User: The target is the Arabidopsis thaliana F-box protein SKIP19: MASSSSPPAAMEVGESTNWTELPPELTSAILHRLGAIEILENAQKVCRSWRRVCKDPSMWRKIDMHNLGDLDDMDYNLEIMCRHAVDRSQGGLVDIGIWYFGTVDLLNYIAHRSSNLRSLRLIRCSQITDDGFVEAVVKLPLEELELSYCSFSVESLRVVGQCCLNMKTLKLNKHPQKENDDDALAIAETMPKLRHLQLCGNGLSDTGLNAILDNCSNLEHLDLRRCFNVNLVGDLQKRCFESVKVVRHPNDSIHDIDIGSSEDEDPYDFSDIDLMSGDDDFEGYYDFSGASDFSDYDQFDF
The starting nanobody is: QVQLQESGGGLVQAGGSLRLSCAASERTFKYYTMGWYRQAPGKEREFVATISRSGSTNYADSVKGRFTISRDNAKNTVYLQMNSLKPEDTAVYYCAADWEVWYNDFQYWGQGTQVTVSS

Here is the predicted structure of the unmutated complex.
Amino acid sequence: MASSSSPPAAMEVGESTNWTELPPELTSAILHRLGAIEILENAQKVCRSWRRVCKDPSMWRKIDMHNLGDLDDMDYNLEIMCRHAVDRSQGGLVDIGIWYFGTVDLLNYIAHRSSNLRSLRLIRCSQITDDGFVEAVVKLPLEELELSYCSFSVESLRVVGQCCLNMKTLKLNKHPQKENDDDALAIAETMPKLRHLQLCGNGLSDTGLNAILDNCSNLEHLDLRRCFNVNLVGDLQKRCFESVKVVRHPNDSIHDIDIGSSEDEDPYDFSDIDLMSGDDDFEGYYDFSGASDFSDYDQFDF
Amino acid sequence: QVQLQESGGGLVQAGGSLRLSCAASERTFKYYTMGWYRQAPGKEREFVATISRSGSTNYADSVKGRFTISRDNAKNTVYLQMNSLKPEDTAVYYCAADWEVWYNDFQYWGQGTQVTVSS
Repeated sequence: MASSSSPPAAMEVGESTNWTELPPELTSAILHRLGAIEILENAQKVCRSWRRVCKDPSMWRKIDMHNLGDLDDMDYNLEIMCRHAVDRSQGGLVDIGIWYFGTVDLLNYIAHRSSNLRSLRLIRCSQITDDGFVEAVVKLPLEELELSYCSFSVESLRVVGQCCLNMKTLKLNKHPQKENDDDALAIAETMPKLRHLQLCGNGLSDTGLNAILDNCSNLEHLDLRRCFNVNLVGDLQKRCFESVKVVRHPNDSIHDIDIGSSEDEDPYDFSDIDLMSGDDDFEGYYDFSGASDFSDYDQFDF
Repeated sequence: QVQLQESGGGLVQAGGSLRLSCAASERTFKYYTMGWYRQAPGKEREFVATISRSGSTNYADSVKGRFTISRDNAKNTVYLQMNSLKPEDTAVYYCAADWEVWYNDFQYWGQGTQVTVSS
């Protein structure tokens, strides 16, 4: 019998009792809190009951491939692990997040097997070309897209907006940019159904913001942190608060979006670390945001 | 998906030997536990052997000492060397693969190869 696997560290069920005696509903609730890496390398090895739950396609409707980018565990390939997780979904995948290791081949793998994918999140995936990204996603029924610290062109964004007609959430986070309204105009032109928009570090001006407000009439949340070319005062500020339920201001704290540091007046804003572009090692600051990525509302209580 | 293709089956006299091969279609092979199962007519599929990612092996009691599982990660191939074959070894042999498997429920399966041992 397989008896050598260690219990998952976060699951202290029955220190003196058998894990297999948990009601299946409780087992499932515990395991749903784990990411794909923890499930495949640890949780599924605890006992037969846990492995059965970990192989259930319902556990794989949402795949979270969050990692620190600096893991010592180079003995397994995260891209291949991700493909295995997608296979376990048996076509039922609706939400996937990928940090660092995303490639065009992986996106194509996902897209071909996940025709109902609603949410795609790519964080610090520098190996994906504009053409490869567009080709993979234009046939998907996406309602949520995150592109954080990825180098996609405005043309790619426009094509996605033209093809993914039900886009409701867009997070397009960048290191602070020089003034440029191209993203804002593309969003205004192609994504009128947006309810949630995060543009941290975008170069848009008041002109681009007005275009978004003119065309995205369903907008409920607007995050303009580190959009230093927006002057959110006077009539524009009033317009935002009258049109949008939640607005984050250019100078608001960013510790829930750990994008490196850039020194401003606020210690939570930028720090000198942004000068290094933090794609690999300095994603340690971004990975440290596993502790500070979440808004100060969540603090360290995850 | 991982695709598995068995080969090397056939007809052999009792006491003879066969070597089965299973080629994986992907570079994923080295991260997986590989296994062999067999199914005789009218019987349930039964475990034969596994070899872990690290090369650790496990065998069914009925084949210990006669069968040897091995893997060649460079060729993405797992082998089953079957010696001292008995009529009871007659079955369709299936290759299987999964991520770090402890138990007999593998994610990926081959199509099988027939082994027939005549007396």
Where do they meet?

Advisor: All structures and binding effects here are computed, not measured. Numbering runs sequentially along each chain, without an antibody scheme.

The site is mostly helical. The nanobody's CDR3 loop sets W99 against target L40, Y76, I80, M81 and H84, while its D98 and D105 face a basic patch formed by target R51, K55 and R88. This nanobody is our first template, the design each variant is made from and compared with.

User: What's the binding verdict on V101->E?

Advisor: Indifferent: no real change is predicted. In CDR3, valine rests against target R51. Glutamate keeps that contact and adds a salt bridge, but binder D105 loses its backbone hydrogen bond to R51, among other shifts. Gains and losses may cancel, and the template stays.

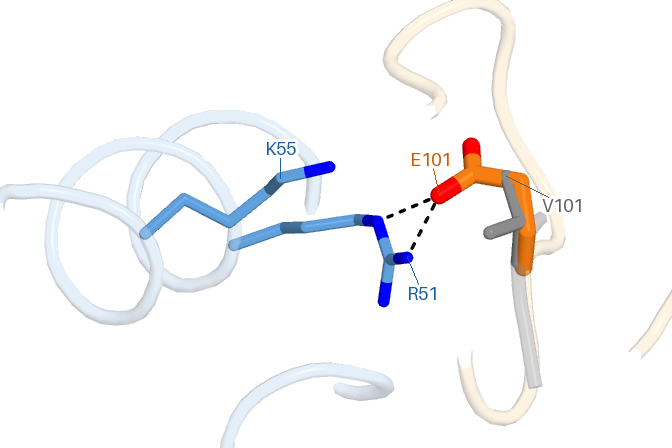
V101->E with target R51 and K55, showing the old side chain in gray, the new one in orange and target residues in blue. These views use one predicted model apiece and draw its polar contacts as dashes; the text follows the consensus of the predictions, so the two can differ.

User: Tell me whether the Y108->I variant gains or loses affinity.

Advisor: It loses predicted affinity. This CDR3 tyrosine lies against target H84 and D87 and hydrogen-bonds to both. Isoleucine has neither ring nor hydroxyl, which probably explains the loss, though the variant cannot be placed reliably.

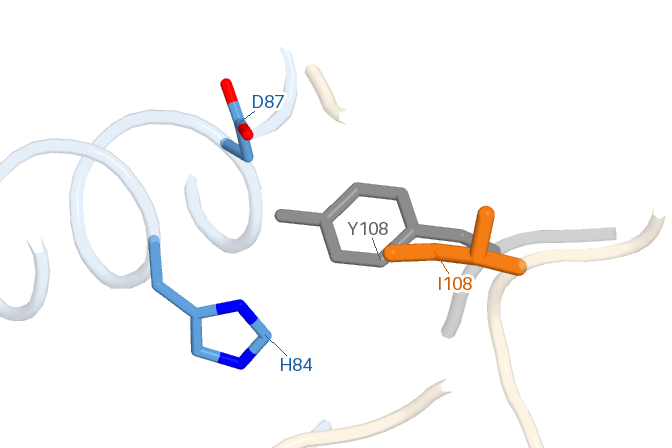
Y108->I with target H84 and D87.

User: Is binding enhanced by V101->T?

Advisor: Yes, enhanced in the prediction. Threonine is shaped like valine and still leans on target R51, but adds a hydrogen bond to it. Nearby, binder E100 gains a backbone hydrogen bond to target Q44, and binder Y103 reaches target K45. A small polar group seems to engage the arginine without disturbing its other partners. This becomes the template.

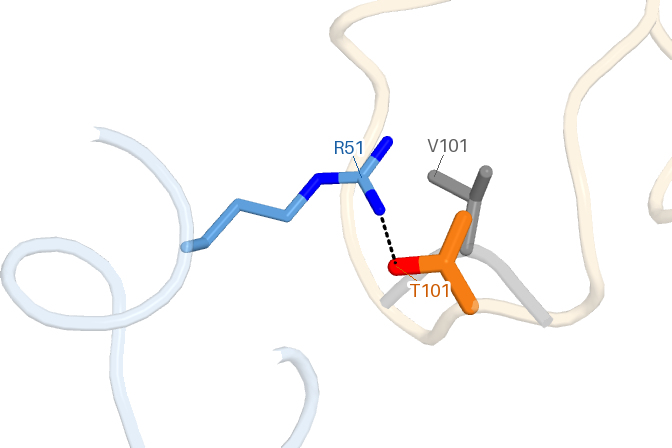
V101->T with target R51.

User: D98->H + Q107->D would impair recognition of the target. True or false?

Advisor: True, predicted recognition is greatly impaired. In the template's CDR3, D98 forms salt bridges with target R51, K55 and R88, and both D98 and Q107 hydrogen-bond to target H84. The variant has no dependable placement. Taking the acid out of that basic cluster is a likely cause, but the two mutations are not separated.

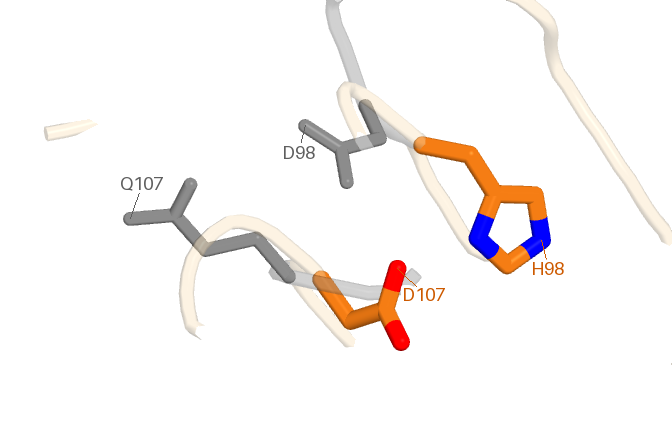
D98->H + Q107->D, with the old binder overlaid on the new pose and no target residue near enough to draw.

User: Is the F106->E + Q107->L variant a weaker or stronger partner?

Advisor: Much weaker, the prediction suggests. In CDR3, F106 only grazes target K55, while Q107 makes a hydrogen bond to target H84 that a leucine side chain cannot. The new contacts are uncertain, and either mutation could contribute.

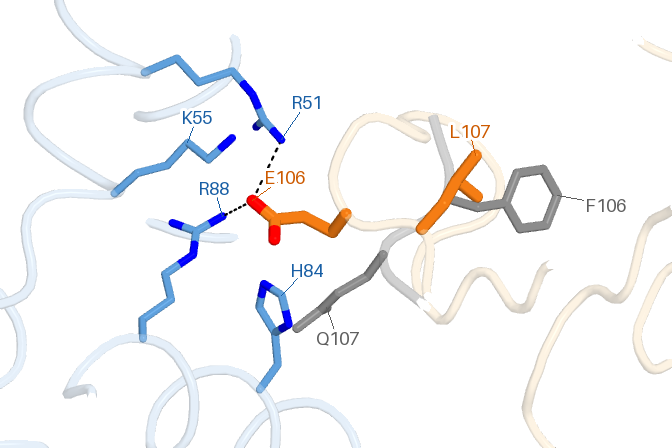
F106->E + Q107->L with target R51, K55, H84 and R88, the old binder overlaid on the new pose.

User: What's the verdict on F106->L alone?

Advisor: Unfavorable: far weaker predicted binding, with no trustworthy arrangement on the target. The light touch of F106 on target K55 doesn't explain this. Since even another hydrophobic residue cannot stand in, the ring may support the shape of CDR3.

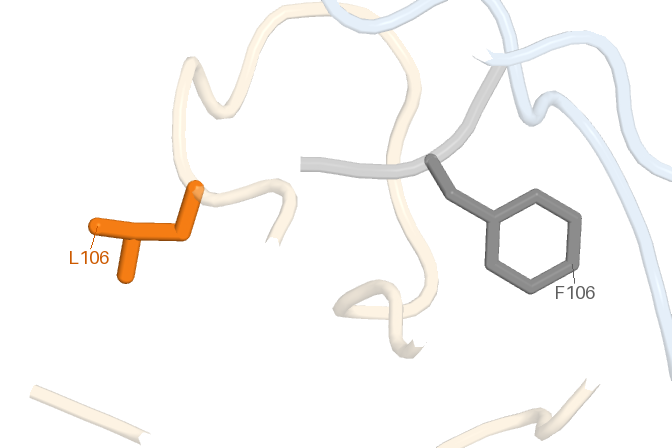
F106->L, with the old binder overlaid on the new pose and no target residue near enough to draw.

User: Does W102->E gain or lose affinity?

Advisor: It gains predicted affinity. The CDR3 tryptophan lies against target K45, whereas glutamate finds no lasting partner, and binder Q107 loses its hydrogen bond to target H84. The contacts don't explain the gain, although a negative charge may suit this basic neighborhood. The template now carries T101 and E102.

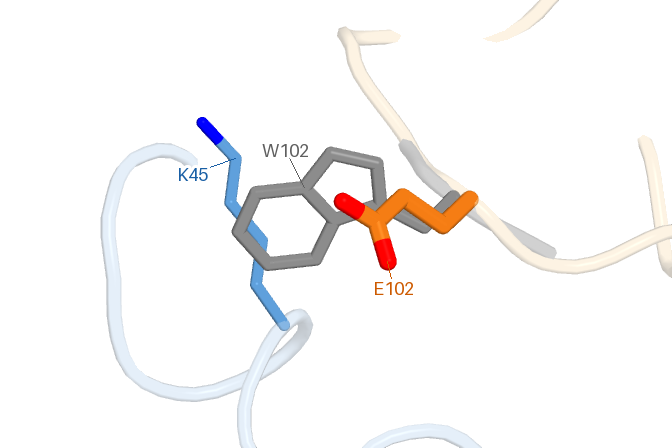
W102->E with target K45.

User: Is binding enhanced by Y32->N + E100->Q + T101->Q?

Advisor: No, predicted binding is sharply diminished. In CDR1, Y32 touches and hydrogen-bonds to target H84. Binder E100 meets target Q44 and K45, and T101 bonds to target R51. The variant's position is unresolved. It removes a ring and a charge and lengthens a compact side chain, any of which might matter.

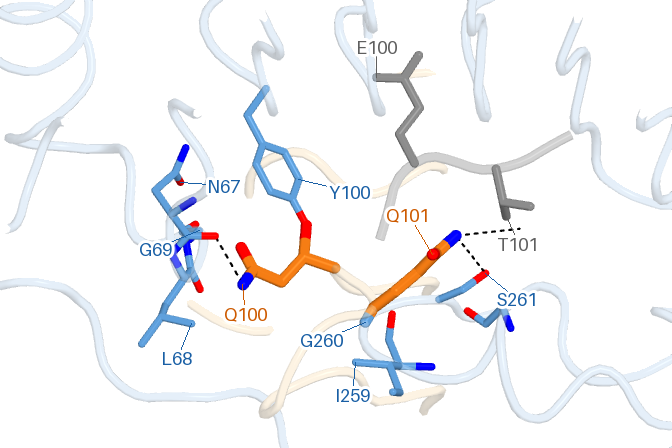
E100->Q + T101->Q with target residues including N67, L68 and G69, the old binder overlaid on the new pose.

User: W99->S + T101->E + E102->N would impair recognition. True or false?

Advisor: True, severe impairment is predicted. Binder W99 covers the target's largely hydrophobic patch and hydrogen-bonds to target E41. Serine is too small to span that surface, making it a natural suspect. However, the threonine facing target R51 and the charge at binder position 102 also go, and no reliable complex emerges to show what replaces them.

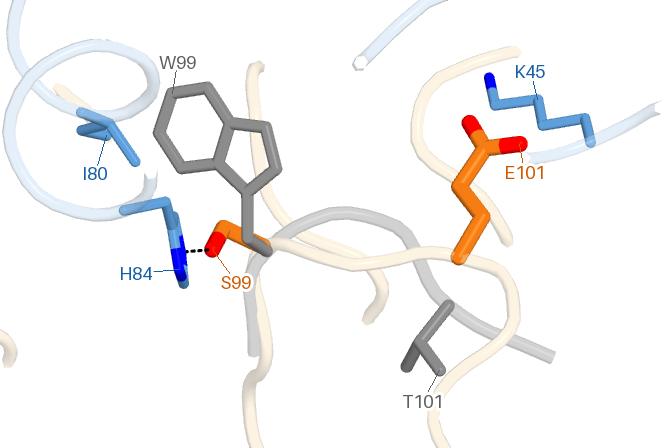
W99->S + T101->E with target K45, I80 and H84, the old binder overlaid on the new pose.

User: Is E102->H + Y108->L a weaker or stronger partner?

Advisor: Far weaker, as modelled, and its placement is uncertain. Binder E102 has no stable contact to lose, but leucine cannot reproduce the hydrogen bonds from Y108 to target H84 and D87. That agrees with Y108->I, though losing the acid may add to the cost.

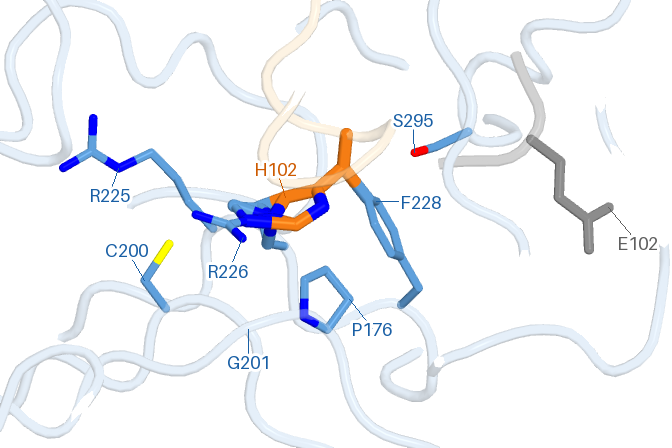
E102->H with target residues including R225, R226 and F228, the old binder overlaid on the new pose.

User: What's the verdict on T28->E + E100->D + E102->Y?

Advisor: Favorable: stronger binding is predicted. Where binder E100 simply rests on target K45, the shorter aspartate forms a salt bridge and keeps the backbone hydrogen bond to target Q44. Binder Y102 also settles against K45, so position 102 need not be acidic. In CDR1, E28 only brushes target I80, which T28 contacts more fully.

Elsewhere, binder E26 gains a salt bridge with target R83, and binder Y103 a hydrogen bond to the backbone of target C47. No single mutation can take the credit, and all three enter the template.

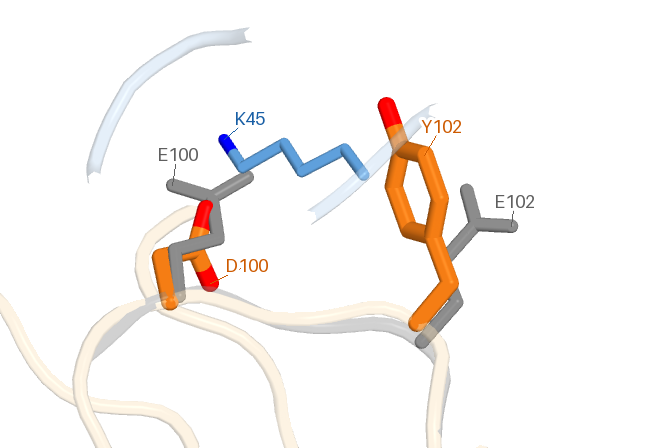
E100->D + E102->Y with target K45.

User: Tell me whether D105->R gains or loses affinity.

Advisor: It loses a great deal of predicted affinity. In CDR3, D105 forms a salt bridge with target R51 and backbone hydrogen bonds to R51 and K55. Arginine would bring positive charge to an already positive patch. Repulsion is plausible, though the new geometry is too uncertain to confirm it.

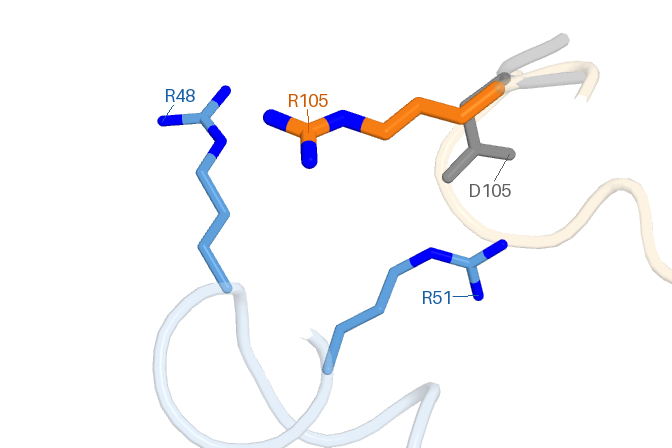
D105->R with target R48 and R51, the old binder overlaid on the new pose.

User: Is binding enhanced by W99->M + T101->D?

Advisor: No, computed binding is greatly diminished. Methionine still touches target M81 and H84, but loses tryptophan's contacts with L40, Y76 and I80 and its hydrogen bond to E41. Aspartate, despite its charge, gives up threonine's hold on target R51. CDR1 contacts shift too: Y31 leaves target D75 and Y76, and E26 trades target R83 for R113. A flexible chain seems a poor substitute for the broad ring, though both mutations may contribute.

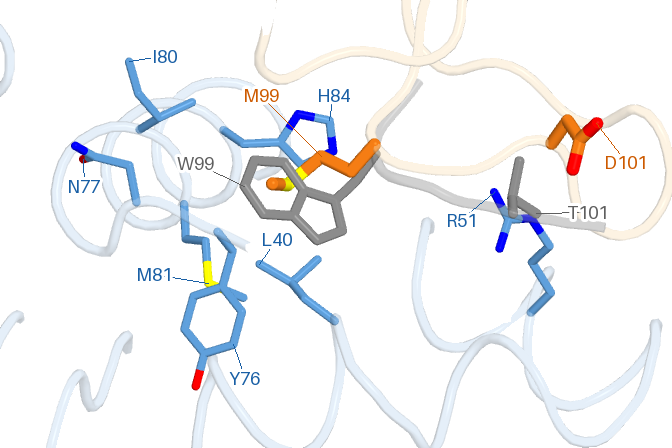
W99->M + T101->D with target residues including L40, R51, Y76, M81 and H84.

User: Y103->S would impair recognition. True or false?

Advisor: False; predicted recognition stays about steady. This CDR3 tyrosine lies across target K45, C47, R48 and R51 and bonds to the C47 backbone. Serine keeps only the R51 contact, so the others apparently add little. The template retains Y103.

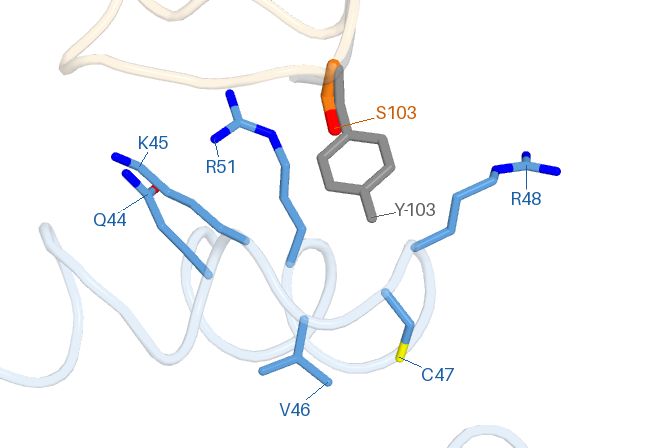
Y103->S with target residues including K45, C47, R48 and R51.

User: Which design is best overall, and what does this target want?

Advisor: The best carries T28->E + E100->D + V101->T + W102->Y relative to the start, with far better predicted binding and a confidently modelled interface.

Its sequence is: QVQLQESGGGLVQAGGSLRLSCAASEREFKYYTMGWYRQAPGKEREFVATISRSGSTNYADSVKGRFTISRDNAKNTVYLQMNSLKPEDTAVYYCAADWDTYYNDFQYWGQGTQVTVSS

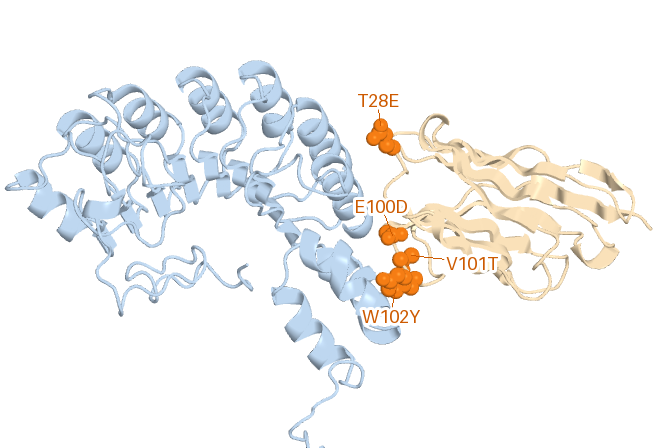
The final complex, with the target pale blue, the binder pale orange and side chains that differ from the start as orange spheres.

The predictions favor tryptophan at binder position 99 over the hydrophobic patch, and acids at 98, 100 and 105 facing target K45, R51, K55 and R88. They favor a small polar threonine at binder position 101, tyrosine at 108 for target H84 and D87, and probably tyrosine at 32 for H84. Support for positions 32, 98, 99 and 100 comes from combined mutations, so it is less direct.

Binder positions 102 and 103 look more forgiving, accepting glutamate or tyrosine at the former and tyrosine or serine at the latter. The predictions argue against putting positive charge at 105, shrinking the rings at 99 or 108, or replacing F106 merely because it hardly touches the target.